Student: The target is a STAS domain-containing protein from Brachyspira: MIDCSFEINYLIKEDSVMVLYLKKNICLESLPKIKDIMFEYLSKGINNIILNLSECSFIERDIWNYFIDFKKELNNDCYGDIVLSNMNGIVQMDYDLMELSNSIESFESLNDALYNFGIFNHTKSA

The starting nanobody, numbered sequentially, is: QVQLQESGGGLVQPGGSLRLSCAASGDISSIRVQGWYRQAPGHQRELVAVKISDDLIFYTESVKGRFTISRDNARKMVYLQMNSLKPEDTAVYYCNAVRMPSRWLGSRNPQYWGQGTQVTVSS

Structure prediction before any mutation:
């Protein structure tokens, strides 16, 4: 894993959820840009994040650990969460081998992850 | 609701210090995120610092090591200590606060803004 080659894009769904697209190789050099985006939108009230991994080739272990720790802080302090969607290839294998399902939930599709945050739910809350 | 009032801005020489204060009034019980933004003439408003908890604080790269965000819950105050000020820090500074009342509501979390306070670092 020699060169860090990454691309970060995002979009905001219904002013409530950020879909953060992690593309290519995600490494420690990627982290400043990821943090800038996450904290900017958290300061605007976006406390739920979907990490879309459909174009992600690799994630360093330290980056996995960062997201797991950040998820814990969101749960504890902001009623927020981080989940994953659309894992493939090596990323899926690493997730399984590291037993990350105990730490961060994954969905097969973006729509399933959005449903987890109530985006397609038109039923009134209690 | 929540009202925010900034103070502490002013004119300062390069290398100097200022402490901005943000007083909050009203129902602050579900305010979970508090921060500072700034806007220089001709530029977009940018995040400077945000505090979620004692363990989760963020600073934009250009201010790291020079600025410190802190909170005094008893006085309902948020502060931005600005040290080693540079002309590039000249801007109107706004405090903001975000209400996060519960999980899974599917609605936008309300934001509250102060009126802004001018910081001018003389060249």
């Amino acid at each position: 894993m020699i060169d860090c080659s990454f691309e970060i894009n995002y979009l905001i769904k219904e002013d409530s959820v950020m879909v953060l697209y992690l593309k290519k190789n995600i490494c420690l050099e990627s982290l400043p840009k990821i943090k800038d985006i996450m904290f900017e939108y958290l300061s605007k009230g976006i406390n739920n994040i979907i990490l879309n991994l459909s174009e992600c080739s690799f994630i360093e272990r330290d980056i996995w650990n960062y997201f797991i720790d950040f998820k814990k802080e969101l749960n504890n302090d902001c009623y927020g969460d981080i989940v994953l969607s659309n894992m493939n290839g090596i990323v899926q294998m690493d997730y399984d081998l590291m037993e990350l399902s105990n730490s961060i939930e994954s969905f097969e599709s973006l729509n399933d992850a959005l449903y987890n945050f109530g985006i397609f739910n038109h039923t009134k809350s209690a | 609701q929540v009202q925010l009032q900034e103070s502490g801005g002013g004119l300062v020489q390069p290398g100097g210090s200022l402490r901005l204060s943000c007083a909050a009034s009203g129902d602050i019980s579900s305010i979970r995120v508090q921060g500072w933004y700034r806007q220089a003439p001709g530029h977009q408003r940018e995040l400077v610092a945000v505090k979620i908890s004692d363990d989760l604080i963020f600073y934009t790269e250009s201010v790291k090591g020079r600025f410190t965000i802190s909170r005094d819950n008893a006085r309902k105050m948020v502060y931005l200590q600005m040290n080693s000020l540079k002309p590039e820090d000249t801007a109107v500074y706004y405090c903001n606060a975000v209400r996060m009342p519960s999980r899974w509501l599917g609605s936008r979390n309300p934001q509250y803004w102060g009126q802004g306070t001018q910081v001018t670092v003389s060249s």

Tutor: Every structure and effect here is predicted, and none rests on a binding measurement.

Student: What does N to Y at position 109 of the nanobody do?

Tutor: N109, in CDR3, hydrogen-bonds to the target's N47 and G45 backbone. The modelled interface deteriorates sharply, leaving no reliable binding arrangement. Tyrosine is probably too long to reproduce those close polar contacts. The starting design remains our template, the best so far.

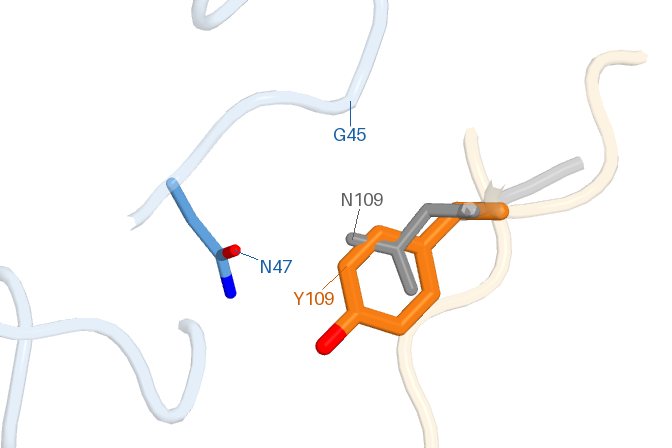
N to Y at position 109 beside G45 and N47, with the old side chain gray, the new one orange and target residues blue. Only one of the repeated predictions is pictured each time, with dashes for its possible hydrogen bonds; the text follows the consensus of the predictions, so the two can differ.

Student: How about V to Y at position 50 with G to D at position 106?

Tutor: V50, in CDR2, rests against the target's F39 and S43, while G106, in CDR3, grazes target S16. The predicted effect is strongly negative, and the complex becomes uncertain. Either mutation could be responsible.

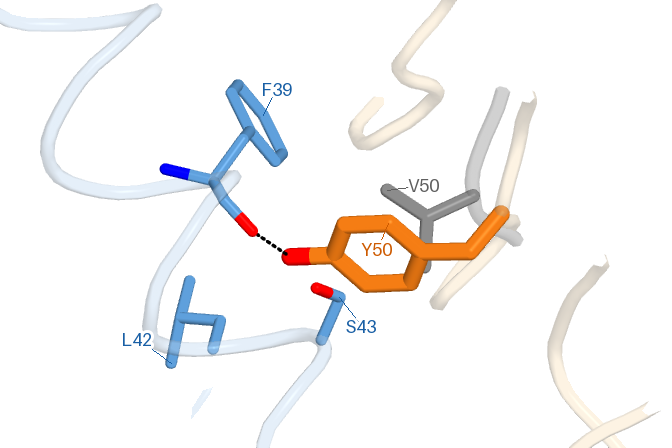
V to Y at position 50, near target F39, L42 and S43.

Student: And V to Y at position 50 alone?

Tutor: It replaces the same valine against target F39 and S43, and gives a far poorer predicted binder, again without a dependable placement. This mutation suffices for the damage, probably because a ring cannot fit so close to the target helix.

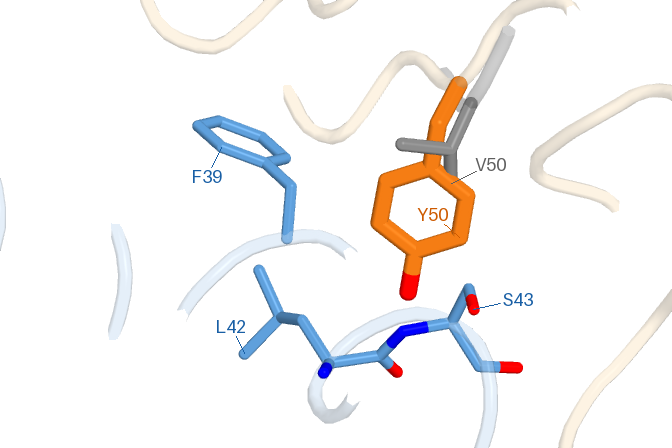
V to Y at position 50 alone, with target F39, L42 and S43.

Student: What about I to E at position 57 with F to N at position 58?

Tutor: In CDR2, I57 has no consistent partner, and F58 lies against the target's K35, D36 and F39. The modelled interface improves, making this mutant the template. N58 still touches K35 and F39 and hydrogen-bonds to D36, while E57 only brushes F39. An amide plausibly suits this charged patch better than a ring, but neither mutation can take sole credit. Other contacts shift too, with the nanobody's S53 and N96 losing hydrogen bonds.

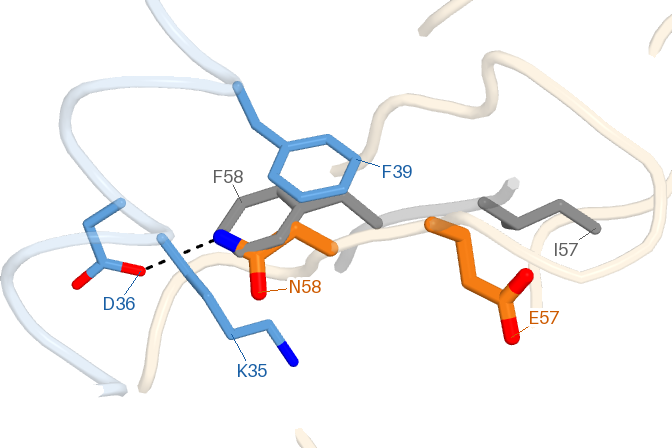
I to E at position 57 and F to N at position 58, near target K35, D36 and F39.

Student: What happens with S to D at position 53?

Tutor: S53, in CDR2, sits at the edge of the target's E73 and D77. The mutation is predicted to be very harmful, and no convincing complex forms. Repulsion between aspartate and those acids is the likely cause.

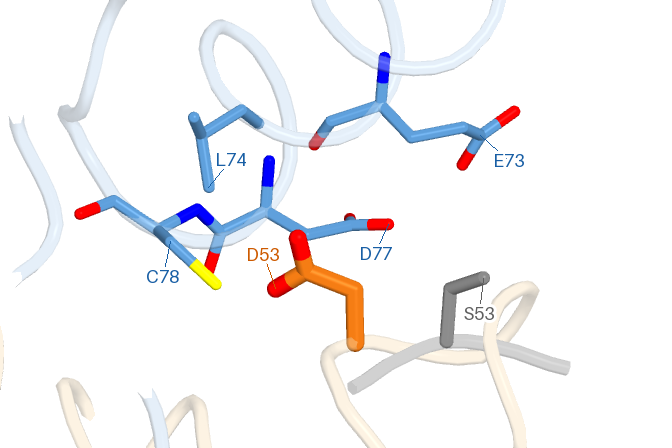
S to D at position 53, overlaid on the template's pose near target E73, L74, D77 and C78.

Student: And R to Y at position 108?

Tutor: In the template, CDR3's R108 forms a salt bridge and a backbone hydrogen bond with target D15, and lies along K44, G45 and I46. The mutant is inferior by the score. Y108 finds no lasting contact, and the nanobody's N109 loses its backbone-to-backbone bond with G45. Arginine's charge and reach seem to anchor this loop.

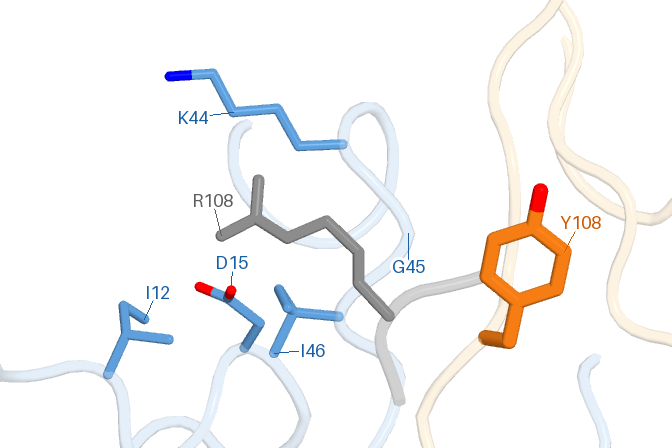
R to Y at position 108, among target I12, D15, K44, G45 and I46.

Student: What about R to S at position 32 with R to N at position 108?

Tutor: R32, in CDR1, leans on target D77 and C78, and R108 pairs with D15. The predicted effect is negative. S32 retains only C78, N108 has no stable partner, and the backbone bond between N109 and target G45 goes again. Both replacements may be too short, though their effects cannot be separated.

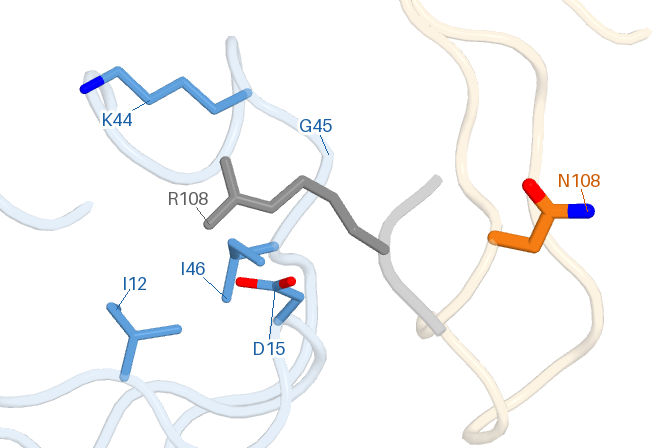
R to N at position 108, among target I12, D15, K44, G45 and I46.

Student: How does L to M at position 56 fare?

Tutor: L56, in CDR2, nestles against the target's F39, F70 and E73. The mutation is predicted to be helpful and joins the template. M56 keeps those partners and also reaches D69. Its longer, flexible chain probably follows this partly aromatic surface more closely.

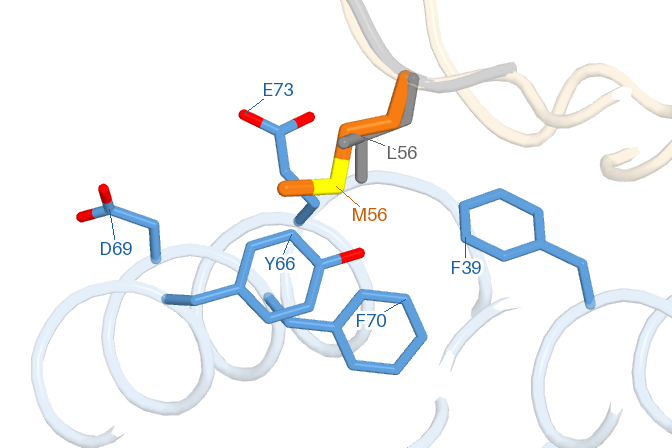
L to M at position 56, with target F39, Y66, D69, F70 and E73.

Student: What about M to F at position 100 with S to P at position 102?

Tutor: In CDR3, M100 touches target N47 and C78, and S102 skims Y79. This is a poorer predicted binder. F100 adds target L42 and P102 settles against Y79, but the nanobody's R32 loses C78 and Y79, including a hydrogen bond to the latter. That loss may outweigh the gains.

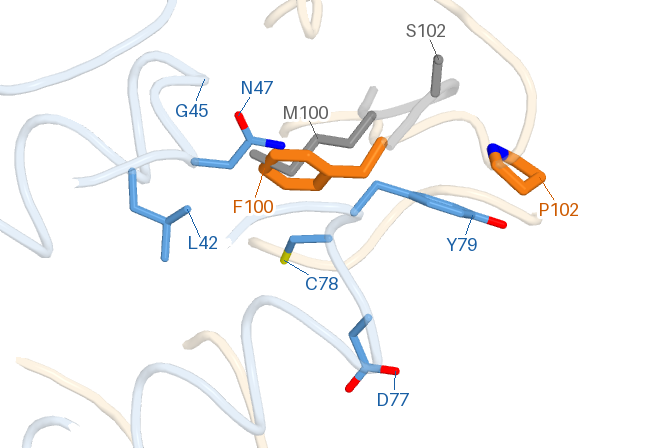
M to F at position 100 and S to P at position 102, near target L42, N47, C78 and Y79.

Student: And M to F at position 100 with R to G at position 108?

Tutor: M100 meets target N47 and C78, while R108 bridges to D15. The modelled interface deteriorates greatly. F100 adds L42 and G45, but R32 again loses C78 and Y79, and G108 keeps only the backbone bond to D15. Two anchors seem to weaken at once.

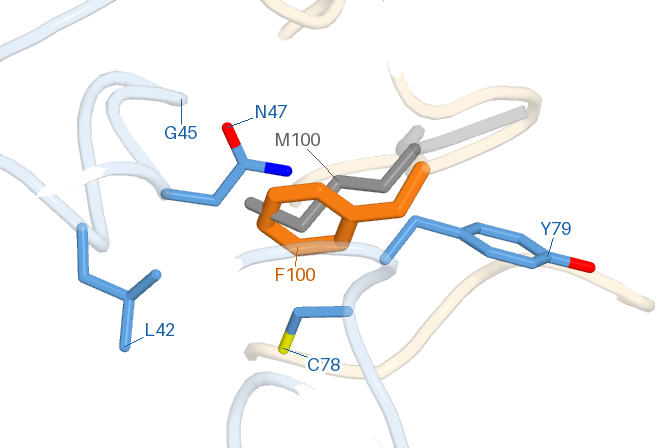
M to F at position 100, near target L42, G45, N47, C78 and Y79.

Student: What does M to F at position 100 do by itself?

Tutor: Replacing that methionine beside target N47 and C78 is predicted to be harmful. F100 gains L42, yet R32 loses the same contacts, so phenylalanine alone is enough to dislodge it. The ring probably crowds a patch shared by CDR1 and CDR3.

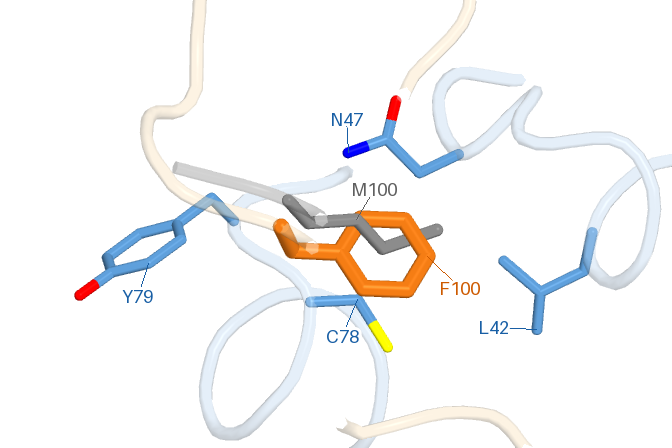
M to F at position 100 alone, with target L42, N47, C78 and Y79.

Student: How about R to N at position 32?

Tutor: In the current template, R32 spans target D77, C78 and Y79, hydrogen-bonding to Y79. By the score, the mutant is inferior. N32 touches only D77, bonding to its backbone, and is apparently too short to reach Y79.

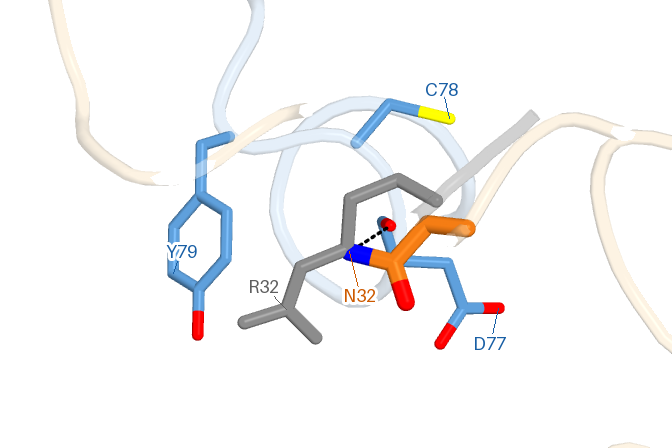
R to N at position 32, beside target D77, C78 and Y79.

Student: What about M to I at position 56 with V to I at position 98?

Tutor: M56 covers target F39, D69, F70 and E73, and V98, in CDR3, sits against S43 and G45. The result is a much poorer predicted binder with no trustworthy placement. Branching at 56 or extra bulk at 98 could disturb the fit, but the cause is unresolved.

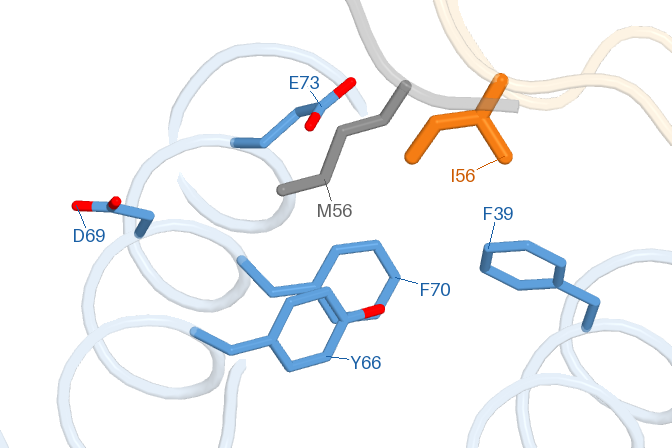
M to I at position 56, with target F39, Y66, D69, F70 and E73.

Student: And R to G at position 108 alone?

Tutor: R108 holds target D15 and the stretch from K44 to I46. The predicted effect is negative, though milder than with F100 alongside. G108 hardly reaches D15. Like tyrosine and asparagine, glycine cannot supply the salt bridge, a likely shared weakness.

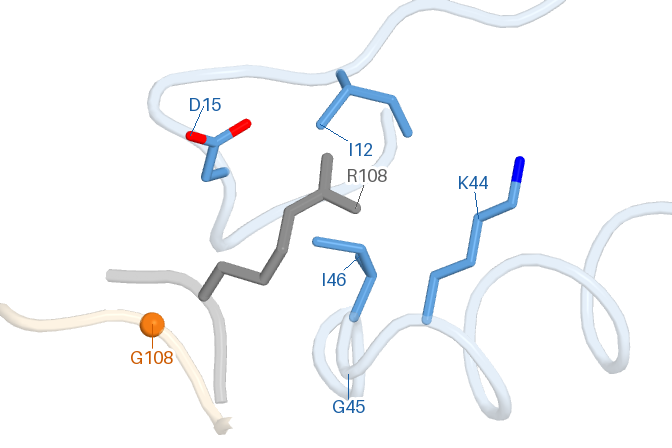
R to G at position 108, among target I12, D15, K44, G45 and I46.

Student: What happens with N to R at position 58?

Tutor: N58 touches target K35 and F39 and hydrogen-bonds to D36. The modelled interface deteriorates severely, and the nanobody's position becomes uncertain. Although D36 offers an opposite charge, arginine may be too long here or repelled by K35.

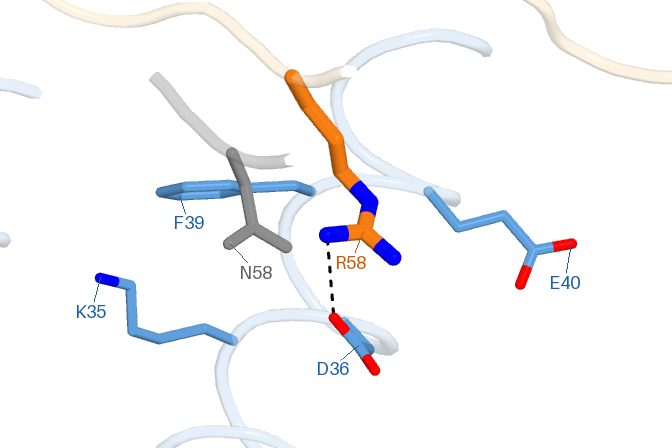
N to R at position 58, near target K35, D36, F39 and E40.

Student: How about M to S at position 100 with G to Q at position 106?

Tutor: M100 rests on target N47 and C78, and G106 is just within reach of S16. The pair is predicted to be harmless but no real gain, so the template stays. S100 hydrogen-bonds to the C78 backbone, Q106 makes only glancing contacts, and the nanobody's M56 trades target F39 for Y66. The new bond may offset methionine's lost packing.

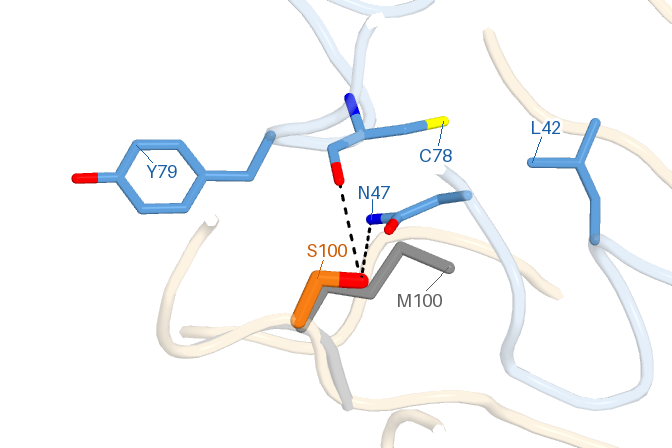
M to S at position 100, with target L42, N47, C78 and Y79.

Student: Which design is best overall?

Tutor: The one carrying M56, E57 and N58. It is far superior to the start by the score, and its interface is confidently predicted: QVQLQESGGGLVQPGGSLRLSCAASGDISSIRVQGWYRQAPGHQRELVAVKISDDMENYTESVKGRFTISRDNARKMVYLQMNSLKPEDTAVYYCNAVRMPSRWLGSRNPQYWGQGTQVTVSS

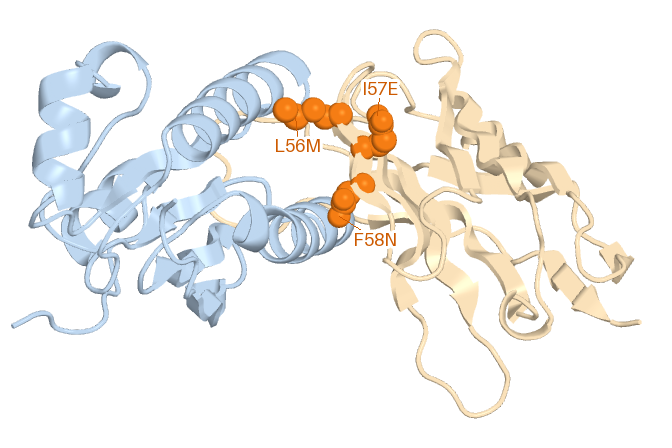
The whole final complex, with the target pale blue, the nanobody pale orange and the changed side chains as orange spheres.

Student: So what does this target want from a binder?

Tutor: The predictions favor compact packing against its F39 and S43, as the nanobody's V50 provides, and a flexible hydrophobic side chain at 56 against its F39 and F70. They favor asparagine at 58 beside target D36, with the caveat that it arrived together with E57. Arginine is preferred at 32 to reach target Y79 and at 108 to pair with D15, and asparagine at 109 to bond with G45 and N47.

They disfavor tyrosine at 50 or 109, phenylalanine at 100, arginine at 58, and aspartate at 53 beside the target's E73 and D77. An added contact appears to be worth little if it displaces an existing anchor.